# Substitutions in a nanobody against a BolA-like protein

A tyrosine projects from a helix of the target, a BolA-like protein from Dikarya, and two loops of the starting nanobody gather around its ring.

Target sequence: MASQTPIEDAIRQKITAALKPTTLDIHNDSHLHAHHEPMQGVTSKETHFRVIITSESFQSKMQAARHRLVYSLLKDELAQEGGIHALQLRTMTPEEEAKRKAQEAEAE

Starting nanobody: QLQLVETGGGLVKPGGSLRLSCVVSGFPIDDDQMAWVRQAPGKELEWVSSIFVHVGIIYYEDSVKGRFTISTDNAKNTLYLQMSSLKPEDTAVYYCARPPVDGDNGLYWGQGTQVTVSS

A model of the two together, with the target as the first chain:
């Protein structure tokens, strides 16, 4: 029985294995952006993702280096037919995540 | 500061060609994905092509595959879209775009450049 979310499953598997994240939130945002994909045929489009990753592995890496690493890990999912067209990343260390959460709580 | 400036649009007959350019300031274009998107009058925004320069991966929307070519010149920090075999259905405002750095909704894009394909 094939997974109904094979791209999301691959993202989870590959990021978990490589980065051992303390947070991994995967959002299929194919319908939430101002952009509209052609809506041909399938009930589970997996073309636009927002992925939030917190990992100690990002320590001392600039954002560009973190993003390049993630794109490399997901190269197959970016390259395949019906795969990822847009991949938005938020990459943090645990310390950065704690700071962002504190800032977000105060902005409410 | 991030700035994206599209040029190269115009009026062209069916079957013709245009080359769109996007000059980018504020970040290197090979740091993240870059894209061309378009919006025809009264239509939703449509993803045309993406390039993930670091990993060498390019996506094309099915209706433009084989006719359009996305490319970059990293020395000029410029993204290109070579359009060939243009059809009236390609008429739109074309935007150079990138995802937000912090995972915010939407895209950052420029003012756009008008492409009109008409007899």
């Amino acid at each position: 029985m094939a997974s109904q979310t094979p791209i999301e499953d691959a993202i989870r598997q590959k990021i978990t294995a490589a980065l051992k994240p303390t947070t991994l939130d995967i959002h299929n945002d194919s319908h939430l952006h101002a952009h509209h994909e052609p809506m041909q045929g399938v009930t589970s489009k997996e073309t636009h993702f927002r992925v939030i990753i917190t990992s100690e592995s990002f320590q001392s890496k600039m954002q560009a280096a973190r993003h390049r690493l993630v794109y490399s890990l997901l190269k197959d999912e970016l390259a395949q037919e019906g795969g990822i067209h847009a991949l938005q990343l938020r990459t943090m260390t645990p310390e950065e995540e704690a700071k962002r959460k504190a800032q977000e709580a105060e902005a409410e | 500061q991030l700035q994206l400036v599209e040029t190269g649009g115009g009026l062209v007959k069916p079957g013709g060609s245009l080359r769109l350019s996007c000059v980018v300031s504020g970040f290197p274009i090979d740091d993240d994905q870059m894209a061309w998107v378009r919006q025809a009058p009264g239509k939703e925004l449509e993803w045309v092509s993406s390039i993930f320069v670091h990993v060498g991966i390019i996506y094309y929307e099915d209706s433009v595959k084989g006719r359009f070519t996305i490319s970059t010149d990293n020395a000029k920090n410029t993204l290109y879209l070579q359009m060939s075999s243009l059809k009236p259905e390609d008429t739109a405002v074309y935007y150079c775009a990138r995802p937000p750095v912090d995972g915010d909704n939407g895209l950052y894009w420029g003012q756009g450049t008008q492409v009109t394909v008409s007899s």

Every structure and binding verdict here comes from computation, with no experimental measurement behind it. Numbering runs sequentially along each chain and follows no antibody scheme.

That tyrosine is target Y71. The binder's CDR1 and CDR2 cover its helix, the framework meets the region around target H85, and CDR3 reaches target Q88 on a strand. Each candidate carries substitutions in the binder and is compared with the reference, the best design so far, from which it is made.

## D to Y at position 32

In CDR1, D32 hydrogen-bonds to target H67 and Y71 and rests against the Y71 ring. With tyrosine here, the candidate is a poorer predicted binder. It has no reliably modelled placement, so contacts cannot explain the result.

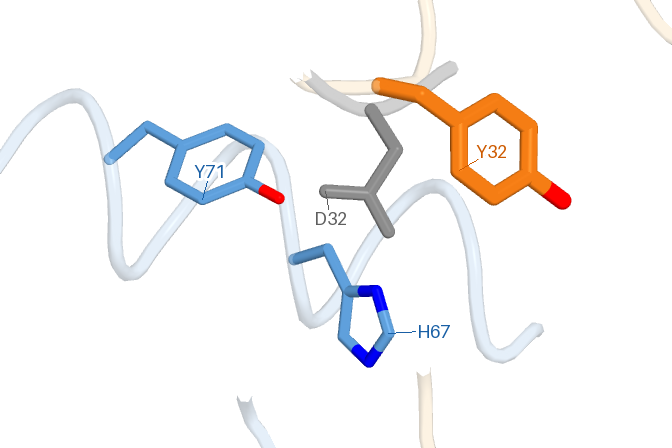
D to Y at position 32 near target H67 and Y71, with the old side chain gray, the new one orange and target residues blue. The close-ups each come from a single predicted structure, whose polar contacts are dashed; the description keeps to bonds found in a majority of the models.

## D to Y at position 102

D102, in CDR3, only grazes target R100. The tyrosine candidate comes out behind in the prediction. Losing a negative charge near an arginine may matter, but the pose is too uncertain to tell.

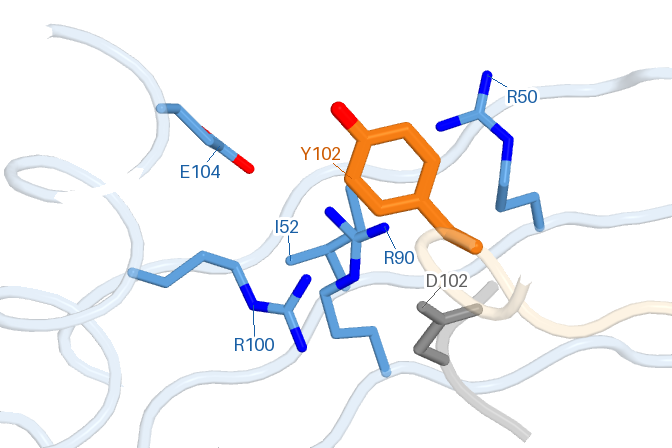
D to Y at position 102, laid onto the reference pose, near target R50, I52, R90 and R100.

## D to Q at position 30

D30 of CDR1 makes marginal contact with target R68. Glutamine is inferior by the score, and the starting design remains the reference. No dependable pose emerges to show why.

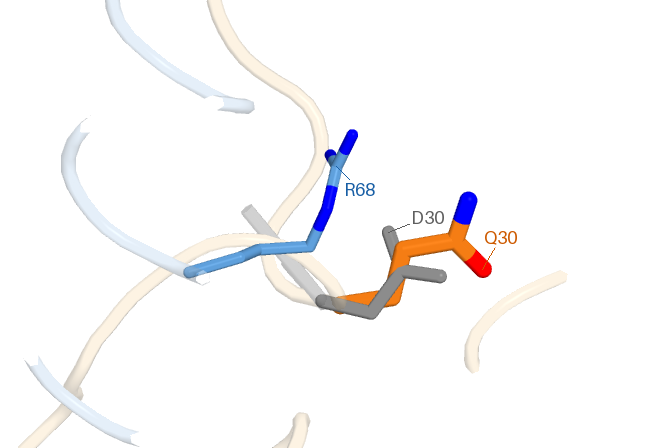
D to Q at position 30 beside target R68.

## F to W at position 52 and P to S at position 100

F52 in CDR2 lies against target Y71 and L78, while P100 in CDR3 has no lasting contact. Together, the substitutions give a far better predicted binder, which becomes the reference.

The pose shifts. W52 keeps both partners and adds target H85, and S100 brushes target Q88 and L89. Binder Q33 gains a hydrogen bond to the H85 backbone, and binder V101 settles against target R50 and Q88, although binder K65 loses its salt bridge to target E81. The larger ring may fill the surface better, and removing proline may let CDR3 adjust, but neither substitution can be credited alone.

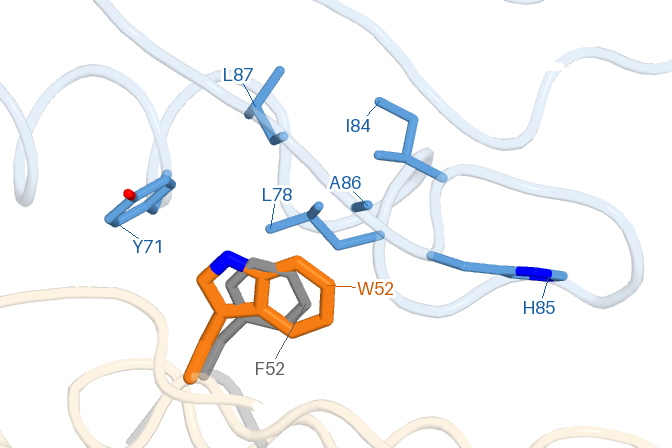
F to W at position 52 among target Y71, L78, I84 and H85.

## W to L at position 52

W52 now spans target Y71, L78 and H85. Leucine is predicted to diminish binding, so tryptophan stays.

L52 holds Y71 and L78 but misses H85. Binder V55 also loses target K75, while binder H54 gains contact with target Y71 and binder P99 with target Q88. Both leucine and phenylalanine fall short of H85, which suggests that tryptophan's reach is useful.

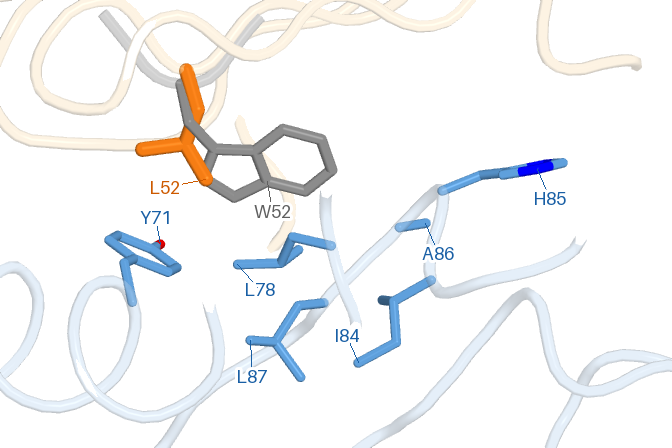
W to L at position 52 among target Y71, L78, I84 and H85.

## D to E at position 102

In the current reference, D102 forms salt bridges with target R90 and R100. Predicted affinity is far lower with glutamate.

E102 finds no stable partner, and binder V101 loses target R50. Since the charge is unchanged, the extra methylene probably fits poorly with the loop as it sits in this reference.

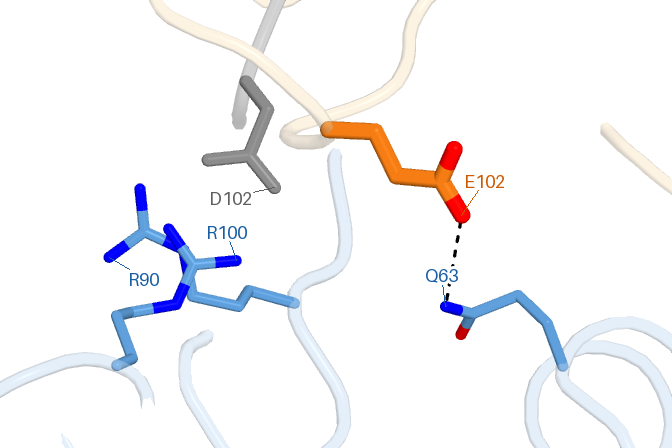
D to E at position 102 near target Q63, R90 and R100.

## R to Y at position 98 and D to E at position 102

Both sites lie in CDR3, where R98 skims target H67 and D102 pairs with target R90 and R100. The double substitution is inferior by the score and is not kept.

Y98 hydrogen-bonds to target Q63, and this time E102 retains both salt bridges. However, the backbone hydrogen bond between binder V101 and target L89 disappears, a plausible cost. The setback is smaller than with glutamate alone, so Y98 may partly compensate.

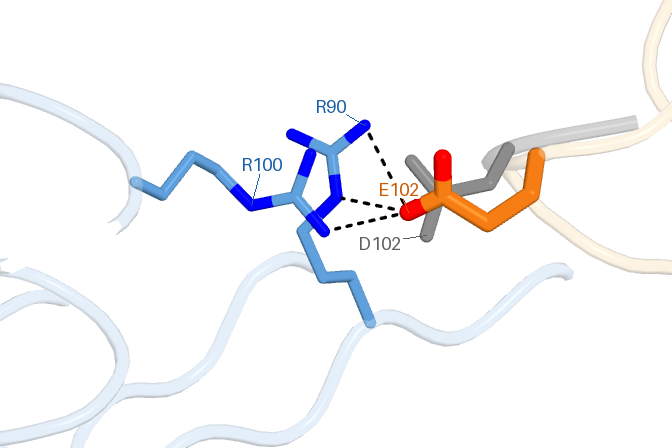
D to E at position 102 in the double substitution, with target R90 and R100.

## N to Y at position 105

N105 in CDR3 has only glancing contact with target Q88. The tyrosine candidate falls far behind in the prediction.

Y105 lies against target R50, I52 and R90, and its backbone hydrogen-bonds to Q88. Meanwhile, binder V101 loses its contacts with R50 and Q88 and its backbone bond to target L89. The ring appears to compete with V101 for the same strand surface, displacing interactions worth more than those it adds.

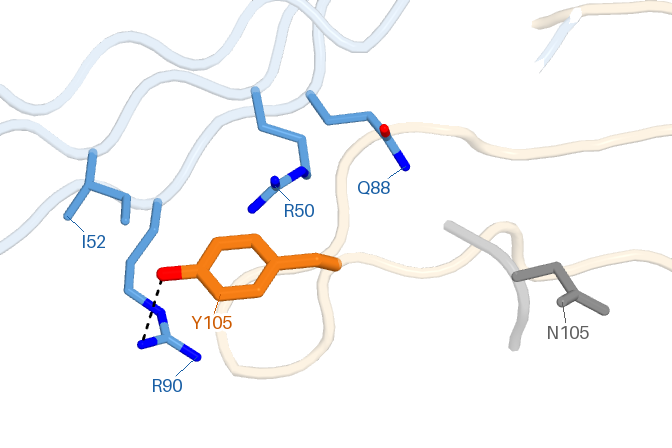
N to Y at position 105 near target R50, I52, Q88 and R90, with the old binder laid onto the new pose.

## D to S at position 31

D31 in CDR1 touches target A64 and forms a salt bridge with target R68. Serine is predicted to boost binding, and this candidate takes over as the reference.

S31 fits against both A64 and R68 without the charge pairing. Exposed salt bridges often contribute little because charged groups must shed water to meet, so a small neutral residue may sit here at less cost.

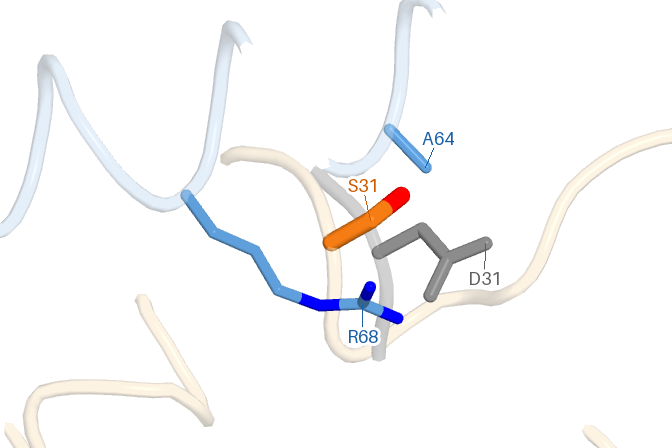
D to S at position 31 beside target A64 and R68.

## D to Y at position 32, alongside S31

D32 now hydrogen-bonds to target H67 and Y71 and leans on H67. Tyrosine comes out far ahead in the prediction and joins the reference.

Y32 nestles against target A64 and H67 and hydrogen-bonds to the A64 backbone. Binder S31 gains a hydrogen bond to target R68, while binder D30 loses its salt bridge to R68 and binder R98 its hydrogen bond to target Q63.

Tyrosine probably suits this helix by combining a broad ring with a polar tip. The same substitution fares poorly in the starting design, so its benefit evidently depends on the intervening changes, perhaps the shifted pose or the neighbouring serine.

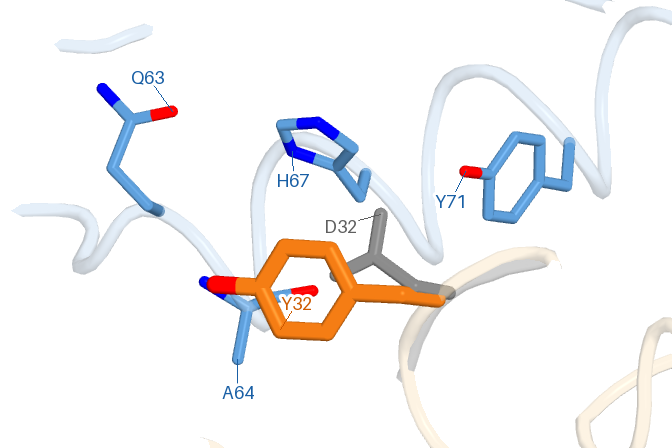
D to Y at position 32 among target Q63, A64, H67 and Y71.

## G to S at position 106

G106 in CDR3 hydrogen-bonds through its backbone to target Q88. Serine makes a far poorer predicted binder.

S106 has no persistent contact. The backbone of binder S100 picks up Q88, but binder V101 loses its bond to target L89 and binder D102 its salt bridge to target R100. Glycine may permit a loop shape that a side chain disrupts.

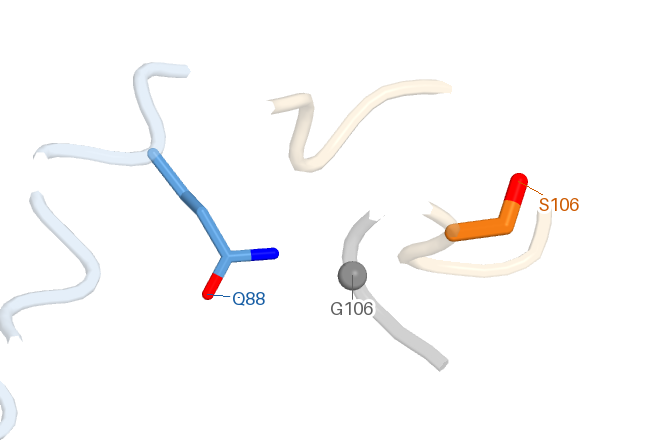
G to S at position 106 beside target Q88.

## D to E at position 102, alongside S31 and Y32

D102 still pairs with target R90 and R100. With glutamate, predicted affinity is essentially unchanged, and the reference keeps aspartate.

E102 preserves both salt bridges, although binder V101 loses target I52 and its backbone bond to target L89. The remodelled CDR1 may make the complex more tolerant, but the contacts do not explain why these losses cost so little here.

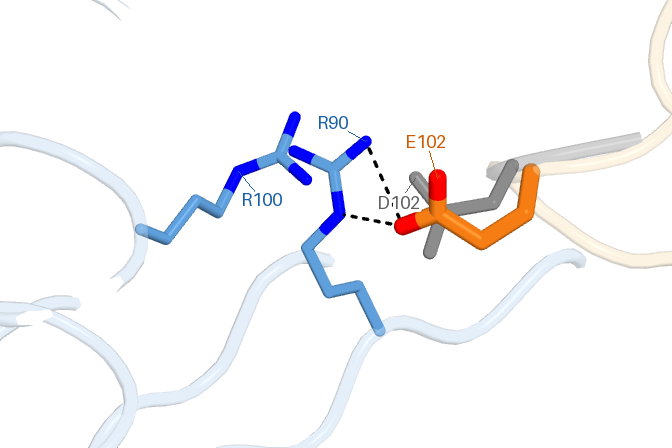
D to E at position 102 with target R90 and R100.

## G to Q at position 106

This candidate puts a long polar side chain on G106, whose backbone bonds to target Q88. It is far inferior by the score.

Q106 scarcely reaches Q88, and binder P99 loses contact with that residue too. With both serine and glutamine costly, the likely requirement is glycine's flexibility or its minimal size.

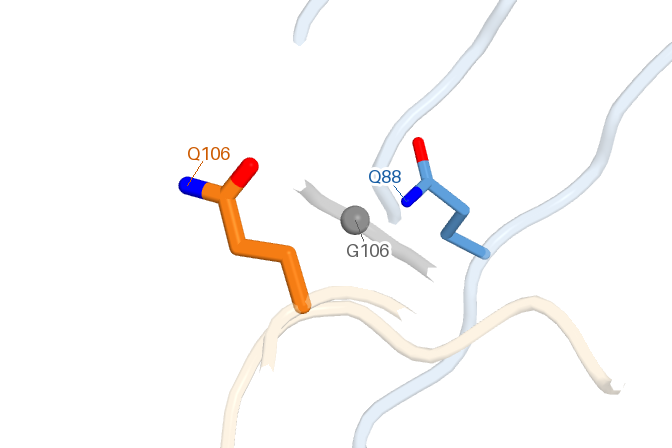
G to Q at position 106 beside target Q88.

## V to Y at position 55

V55 in CDR2 sits against Y71, S72 and K75 on the target helix. Predicted affinity is lower with tyrosine.

Y55 meets the same residues, while binder I57 loses K75. The ring seems to crowd its neighbour without finding a new partner.

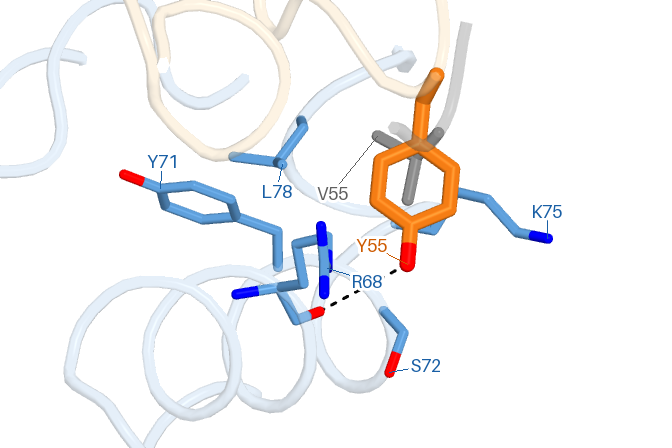
V to Y at position 55 along target R68, Y71, S72, K75 and L78.

## Y to H at position 59

Y59 in CDR2 rests on target H85 and hydrogen-bonds to it. Histidine comes out about level in the prediction, so the reference stands.

H59 maintains both interactions, suggesting that either polar aromatic ring can serve.

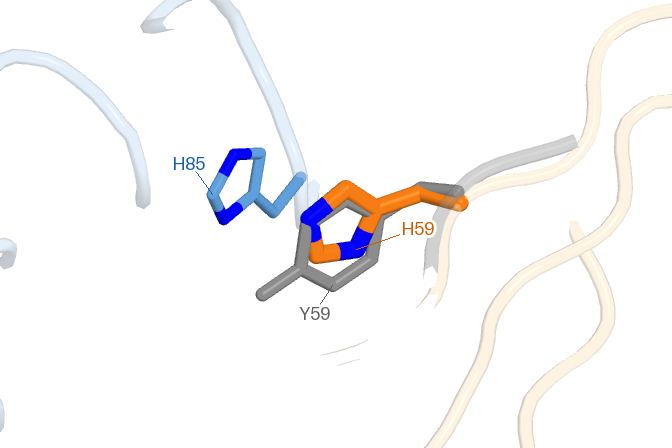
Y to H at position 59 beside target H85.

## V to F at position 101

V101 in CDR3 contacts target I52, Q88, L89 and R90, with a backbone-to-backbone hydrogen bond to L89. Phenylalanine is predicted to diminish binding.

F101 adds target R50 and V51 but gives up L89, and binder G106 loses its bond to Q88. The bulkier side chain probably pushes the loop's backbone out of alignment with the strand.

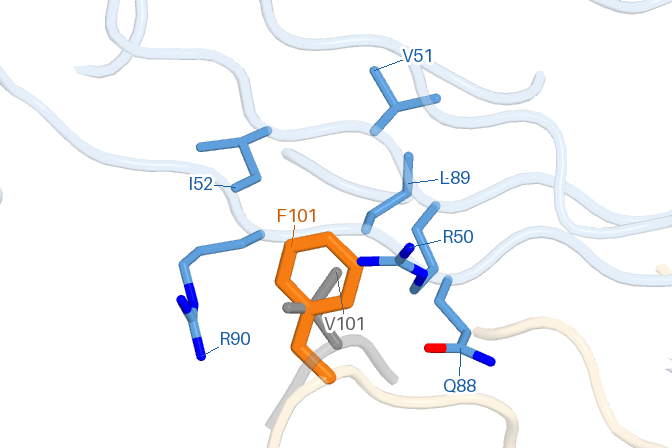
V to F at position 101 among target R50, V51, I52, Q88, L89 and R90.

## The final reference and what the target favors

The best design carries D to S at position 31, D to Y at position 32, F to W at position 52 and P to S at position 100. It is a far better predicted binder than the start, and its interface is modelled with confidence.

Final nanobody: QLQLVETGGGLVKPGGSLRLSCVVSGFPIDSYQMAWVRQAPGKELEWVSSIWVHVGIIYYEDSVKGRFTISTDNAKNTLYLQMSSLKPEDTAVYYCARPSVDGDNGLYWGQGTQVTVSS

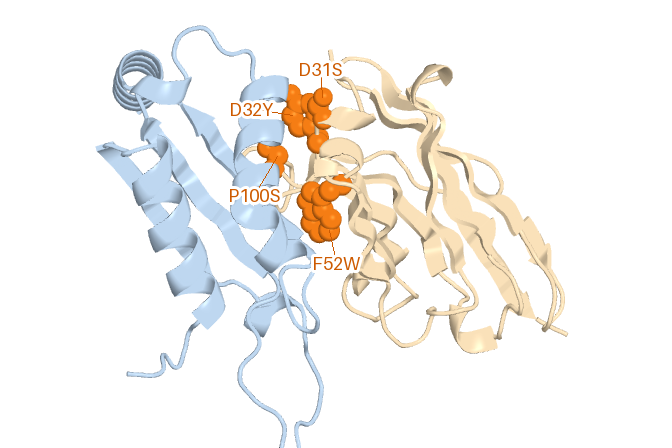
The whole final complex, with the target pale blue, the binder pale orange and side chains that differ from the start as orange spheres.

Along the target helix, the predictions favor a small neutral residue at binder position 31 and, with the other retained substitutions in place, tyrosine at 32 against target A64 and H67. Tryptophan at 52 links target Y71 and L78 to H85, while the binder's aliphatic V55 and I57 cover the helix near target K75. Binder Q33, W47 and S50 hydrogen-bond to the H85 backbone, though none is varied here, and position 59 accepts tyrosine or histidine.

On the strands, the predictions favor a closely fitted CDR3: compact valine at 101 with its backbone paired to target L89, an acid at 102 facing target R90 and R100, and glycine at 106 beside target Q88. Aspartate is the safer acid, since glutamate at best matches it. They disfavor large rings at 55, 101 and 105 and side chains at 106, all of which cost neighbouring binder residues their contacts.